# A minibinder against a Chloroflexota ferredoxin-type protein

The target is a 4Fe-4S ferredoxin-type domain-containing protein from Chloroflexota.

Target sequence: MPAVNDRRYVTKNPYHFGKPIVDIDLCNACGICWIGCPDGAISKFDDYIVIDYENCRGCGVCVQQCARNVIKLVQEDE

Starting binder: SRVKALHSRFMKASAKIFKKYGLNEAWNEMAAAGLKAIKRNDVELFRDTARDRLESVRDEMDEEDYERLMDVLDRLVAEAS

All structures and effects on binding described here are computed, not measured.

## Helix 2 against the target's strands

The first step makes E25Q/L35V in the binder, and predicted affinity is lower. Q25 trades a salt bridge with target K19 for a hydrogen bond to target E76. L35 rests against target F45, V50 and D52, whereas the shorter V35 reaches only V50. Either loss could be responsible. Binder K19 also loses a hydrogen bond to the backbone of target I24.

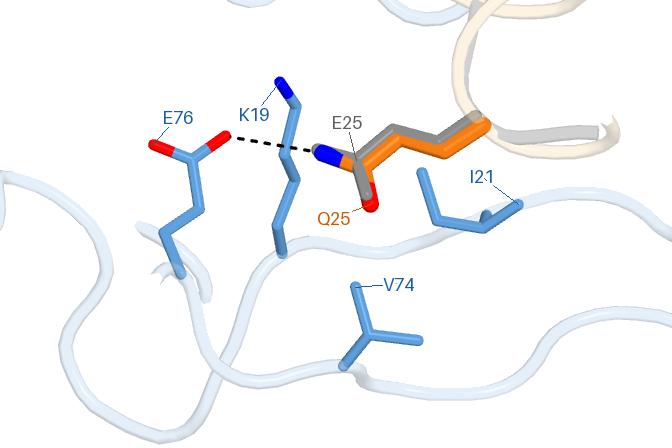
E25Q near target K19, I21 and E76, with the old side chain gray, the new one orange and target residues blue. The close-ups each come from a single predicted structure, whose polar contacts are dashed; a bond that most other predictions lack is treated as absent in the text.

With L23M/A32L/L35K, the modelled interface deteriorates sharply, and the binder has no reliable placement. Originally, L23 grazes target I24 and A32 lies against target Y53. Crowding at Y53 or a charge beside target F45 and V50 could be at fault, but the substitutions cannot be separated.

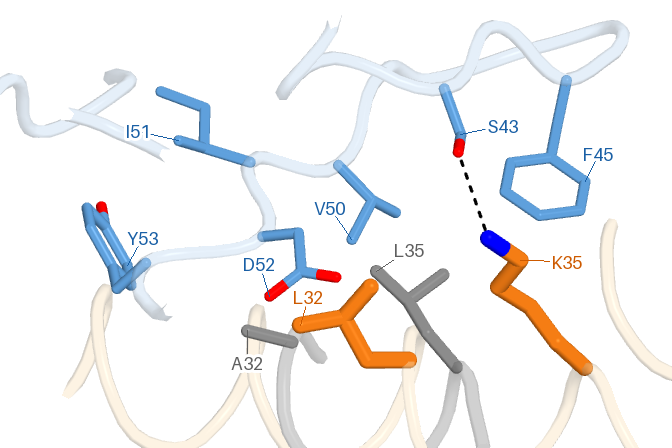
A32L and L35K beside target F45, V50, D52 and Y53.

L35F alone is computed to be strongly unfavorable. The ring keeps target V50 and D52 but meets S43 in place of F45, and binder I38 loses F45 too. The site appears to need a particular shape, which a larger hydrophobic group does not supply.

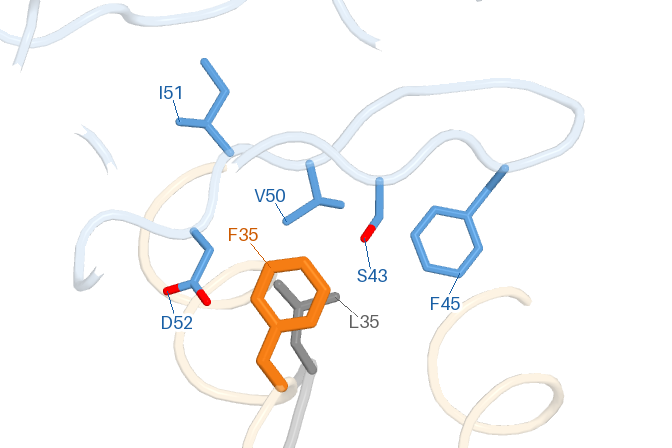
L35F among target S43, F45, V50 and D52.

A31L gives a lower predicted affinity. Leucine keeps alanine's contact with target V50 and adds Y48, while binder K19 again loses its backbone hydrogen bond. The contacts give no clear reason why the extra packing fails to pay off.

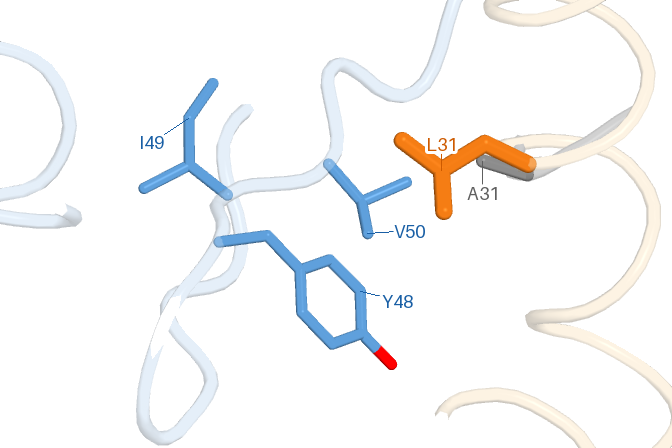
A31L next to target Y48 and V50.

For K4R/N28R/E29T, predicted affinity is far lower, and the complex cannot be modelled with confidence. K4 had lain against target F45, and E29 had paired with target K19. N28 had nestled against target I21, V22 and Y53, hydrogen-bonding to the V22 backbone. A long arginine may not fit there, though the other substitutions could contribute.

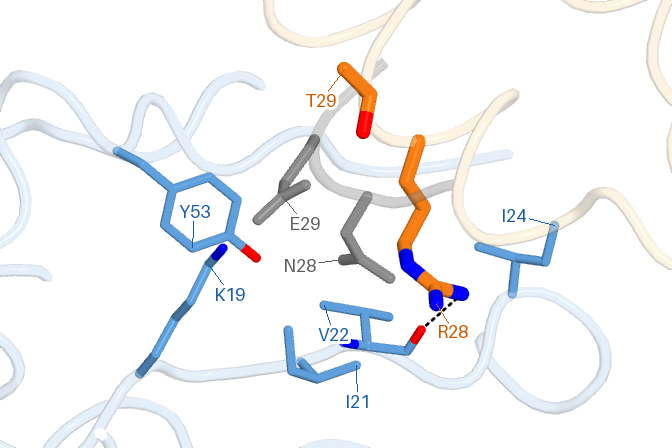
N28R and E29T near target K19, I21, V22 and Y53.

E25Y leaves predicted affinity essentially unchanged, so it is not kept. Tyrosine gives up the salt bridge but hydrogen-bonds to target K19 and E76, keeps I21 and reaches V74. These gains, and the removal of a negative charge near E76, plausibly offset the loss. Binder K19's backbone hydrogen bond disappears here too, so it seems dispensable.

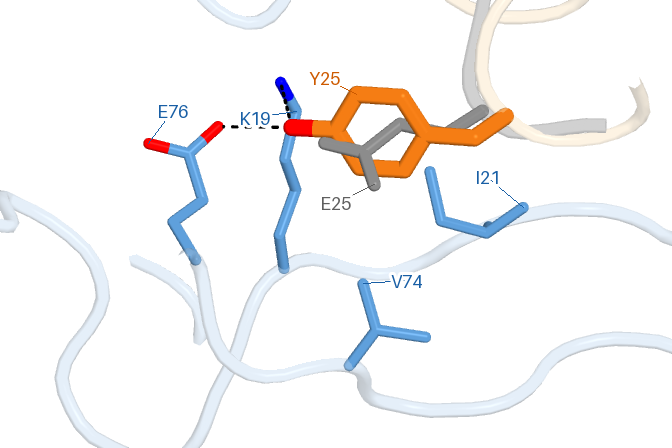
E25Y among target K19, I21, V74 and E76.

The modelled interface deteriorates greatly with E25I/E29F/L35F. Both salt bridges to target K19 vanish, although I25 still touches target I21 and F29 covers K19, I21 and Y53. F35 again exchanges target F45 for S43. Since L35F is very costly alone, the price of the lost charges remains unclear.

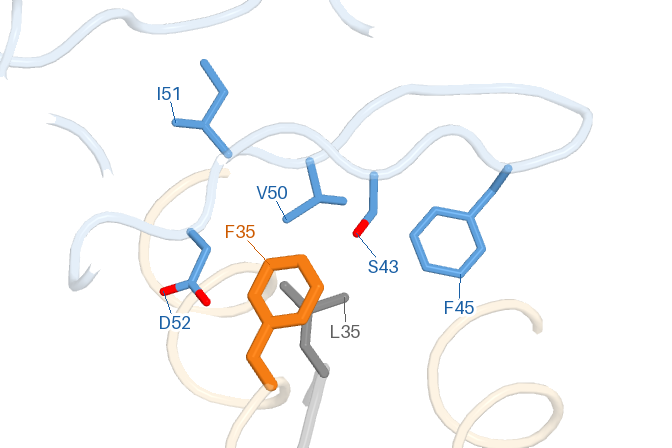
L35F, from the triple substitution, beside target S43, F45, V50 and D52.

## The contacts around target I24 and Y48

L23K is computed to be about neutral and is set aside. The loop leucine only brushes target I24, and lysine makes no lasting contact, which suggests a peripheral position. Nearby, binder K19 moves from target I24 to D25.

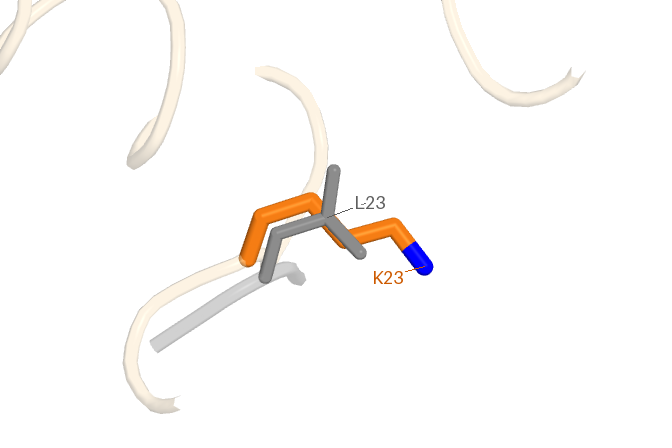
L23K, with no target residue close enough to be drawn.

With S8E/A31L, predicted affinity is higher, and this becomes the best design so far. S8 scarcely reaches target Y48, whereas E8 lies against F45 and Y48 and makes a backbone hydrogen bond with Y48, despite the like charge of target D46 nearby. L31 touches target Y48 and V50 as before. Because A31L alone is unfavorable, the gain points to S8E, probably through the longer side chain's reach to the aromatic loop.

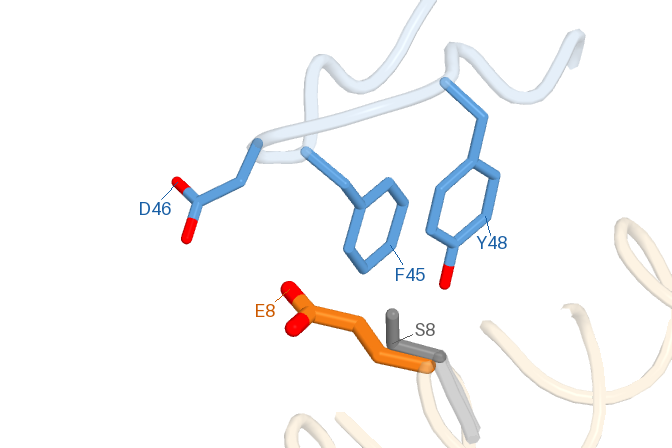
S8E beside target F45, D46 and Y48.

Adding N24I improves the modelled interface again, and it is carried forward. In the preceding design, N24 hydrogen-bonds to target D23 and the backbone of target I24. The new isoleucine only skims target I21, V22 and D23. The benefit may therefore be indirect: binder K19 leaves target I24, forms a salt bridge with D23 and touches D25, while binder M11 gains contact with target I24.

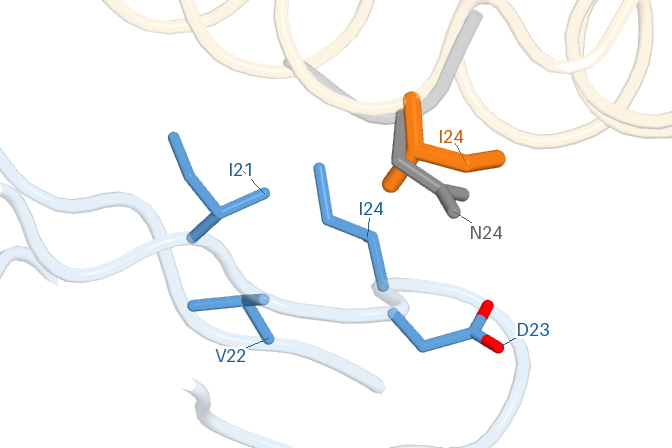
N24I near target I21, V22, D23 and I24.

## The middle of helix 2

E25W/E29V/A32E is computed to be highly unfavorable, leaving the binding mode uncertain. It removes the glutamates that pair with target K19 and puts a charge where A32 meets target Y53. Either change could matter, as could the bulk of tryptophan.

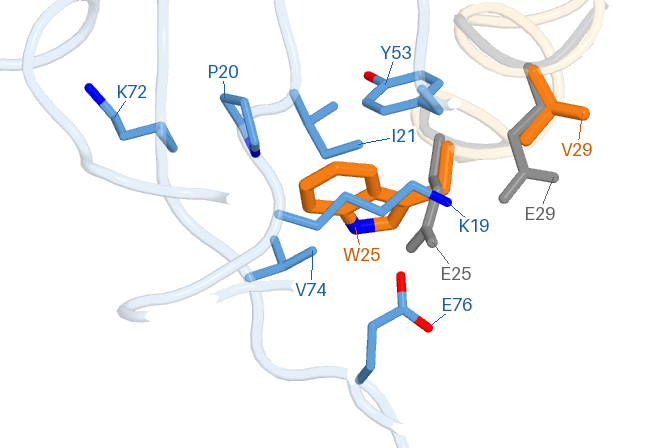
E25W and E29V near target K19, I21, Y53 and E76, with the variant laid onto the earlier design's pose.

Predicted affinity is much lower for I24L/L31I/A32R, and no dependable complex emerges. Binder I24 had been marginal, L31 had touched target I24 and V50, and A32 had faced target Y53. The first two substitutions are conservative, so arginine in place of a small alanine is the likeliest cause, though it is not tested alone.

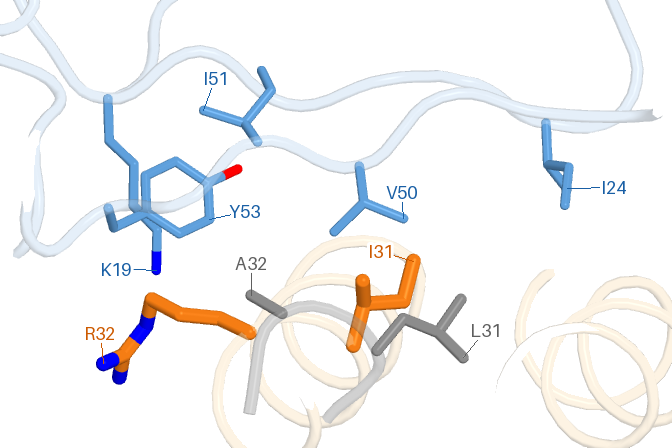
A32R and L31I near target I24, V50 and Y53.

Under K12E/L31E, the modelled interface deteriorates severely and the binder's position is unresolved. K12E turns the salt-bridge partner of target D47 into a like charge. L31E brings a carboxylate to the nonpolar target I24 and V50, where shedding its water would be costly. Both are plausible liabilities.

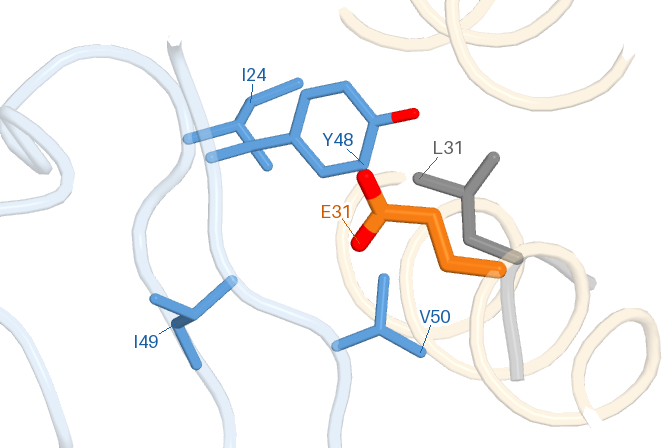
L31E near target I24, Y48 and V50.

N28Y on its own makes predicted affinity far lower, with no credible docked arrangement. In the best design so far, N28 fits among target I21, V22, I24 and Y53, and hydrogen-bonds to Y53 and the V22 backbone. Tyrosine is probably too large for this space and unable to reproduce the amide's bonding geometry.

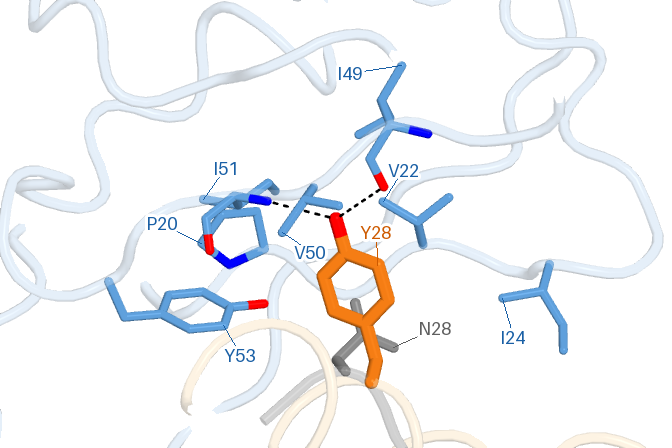
N28Y among target V22, I24, V50 and Y53.

I24Y/L31I/Y66F is computed to be favorable and becomes the best design so far. Y24 only lightly touches target I21 and D23, and I31 keeps leucine's contacts with target I24 and V50. Position 66, in helix 4, has no steady contact before or after. Elsewhere, binder M11 gains target D25 and binder W27 gains target D23, while E8 loses target F45. A subtle reseating may explain the gain, but no single substitution can be credited.

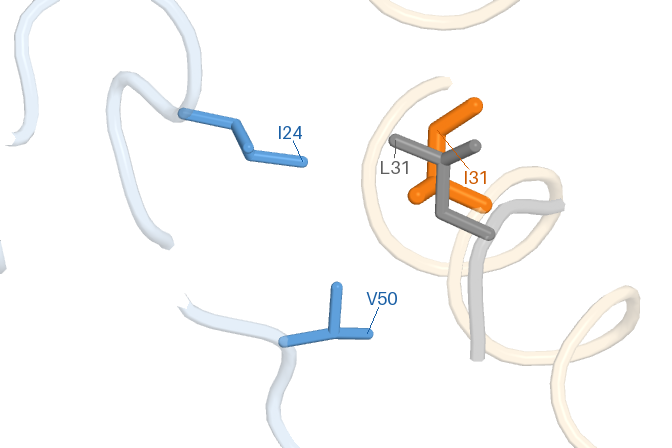
L31I against target I24 and V50.

## Helix 1 and the target's acidic loops

Binder K19F lowers predicted affinity drastically, and the model no longer settles on a binding mode. By this stage the lysine forms salt bridges with target D23 and D25. Phenylalanine offers these carboxylates neither charge nor hydrogen bonds, which likely explains the loss.

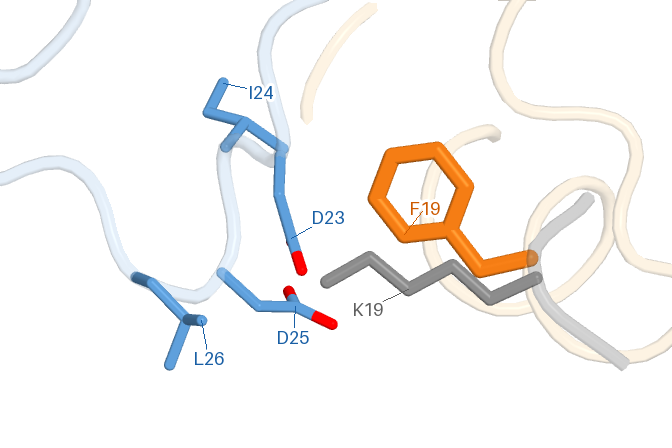
Binder K19F near target D23, I24 and D25.

The modelled interface deteriorates markedly with E8D, although the charge is preserved. Aspartate still touches and hydrogen-bonds to target Y48, but E8's backbone hydrogen bond is gone. Binder M11 also loses target D25, and binder N28 loses target I24. As with the original serine, a shorter side chain may seat the binder less well, though the contacts only partly explain so large an effect.

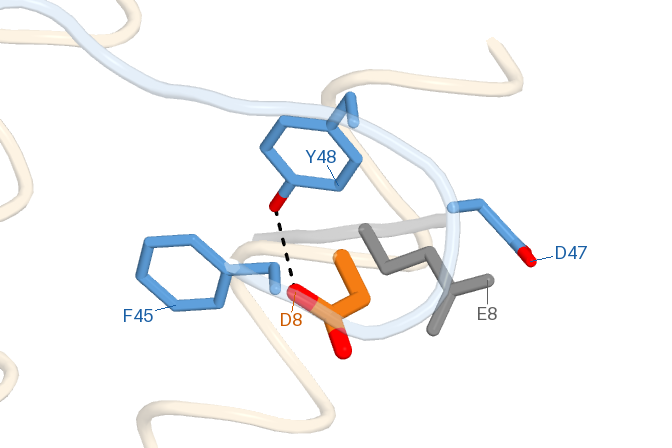
E8D beside target F45, D47 and Y48.

## Helix 2 and its flanking contacts

K12R/E25R/N28Q is computed to be very unfavorable, with no trustworthy placement of the binder. R12 keeps the charge that pairs with target D47, but R25 reverses the one facing target K19. Q28 lengthens the amide that bonds to target V22 and Y53. The result fits a tight site at position 28 without isolating it.

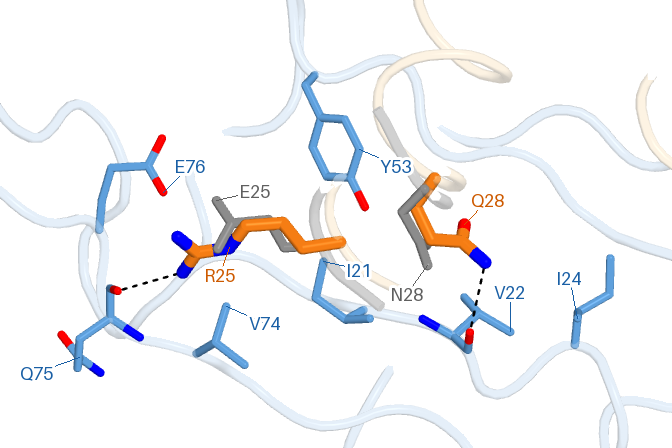
N28Q and E25R near target I21, V22, Y53 and E76.

For L35M/K36Y, predicted affinity is far lower and the bound arrangement is again uncertain. K36 had only grazed target E54, while L35 had sat against target F45, V50 and D52. Unbranched methionine may fill that site poorly, but the new tyrosine could also be responsible.

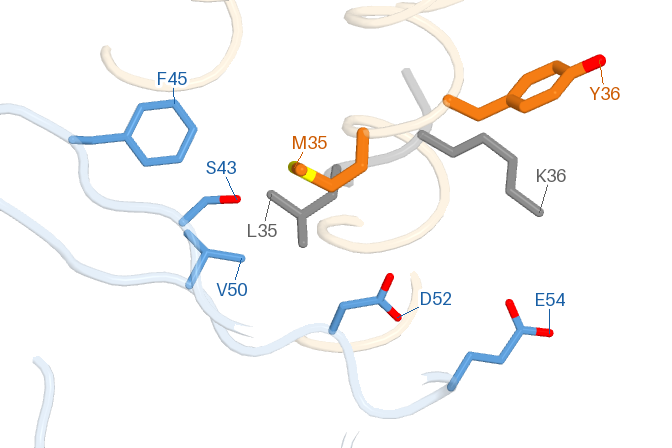
L35M and K36Y near target F45, V50, D52 and E54.

## The interface as a whole

The best design overall differs from the start by S8E/N24Y/A31I/Y66F. Its predicted affinity is far higher, and its interface is modelled with confidence.

Final binder: SRVKALHERFMKASAKIFKKYGLYEAWNEMIAAGLKAIKRNDVELFRDTARDRLESVRDEMDEEDFERLMDVLDRLVAEAS

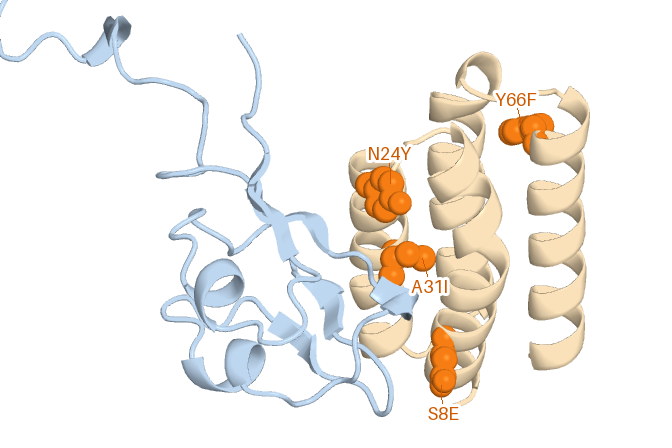
The final complex, with the target pale blue, the binder pale orange and the side chains that differ from the start as orange spheres.

The predictions favor a binder that covers the target's nonpolar surface with closely fitted side chains and meets the surrounding charges with opposite ones. On helix 2, this means a compact amide at 28 for the target's V22 backbone and Y53, and leucine at 35 for target F45, V50 and D52. Isoleucine at 31, against target I24 and V50, and alanine at 32, against Y53, complete this face, although neither is tested in isolation. Binder E25 and E29 pair with target K19, and position 25 also accepts tyrosine.

On helix 1, the predictions favor glutamate at 8 beside target Y48 and lysine at 19 for target D23 and D25. Binder K12 pairs with target D47, while K4, H7 and M11 cover the F45 and Y48 loop. At the edge, position 24 does better as isoleucine than asparagine, and is tyrosine in the final design.

The clearest things to avoid are tyrosine at 28, phenylalanine at 19 or 35, and aspartate at 8. Larger residues at 32, a charge at 31 and charge reversal at 12 or 25 are also suspect, but appear only in combinations.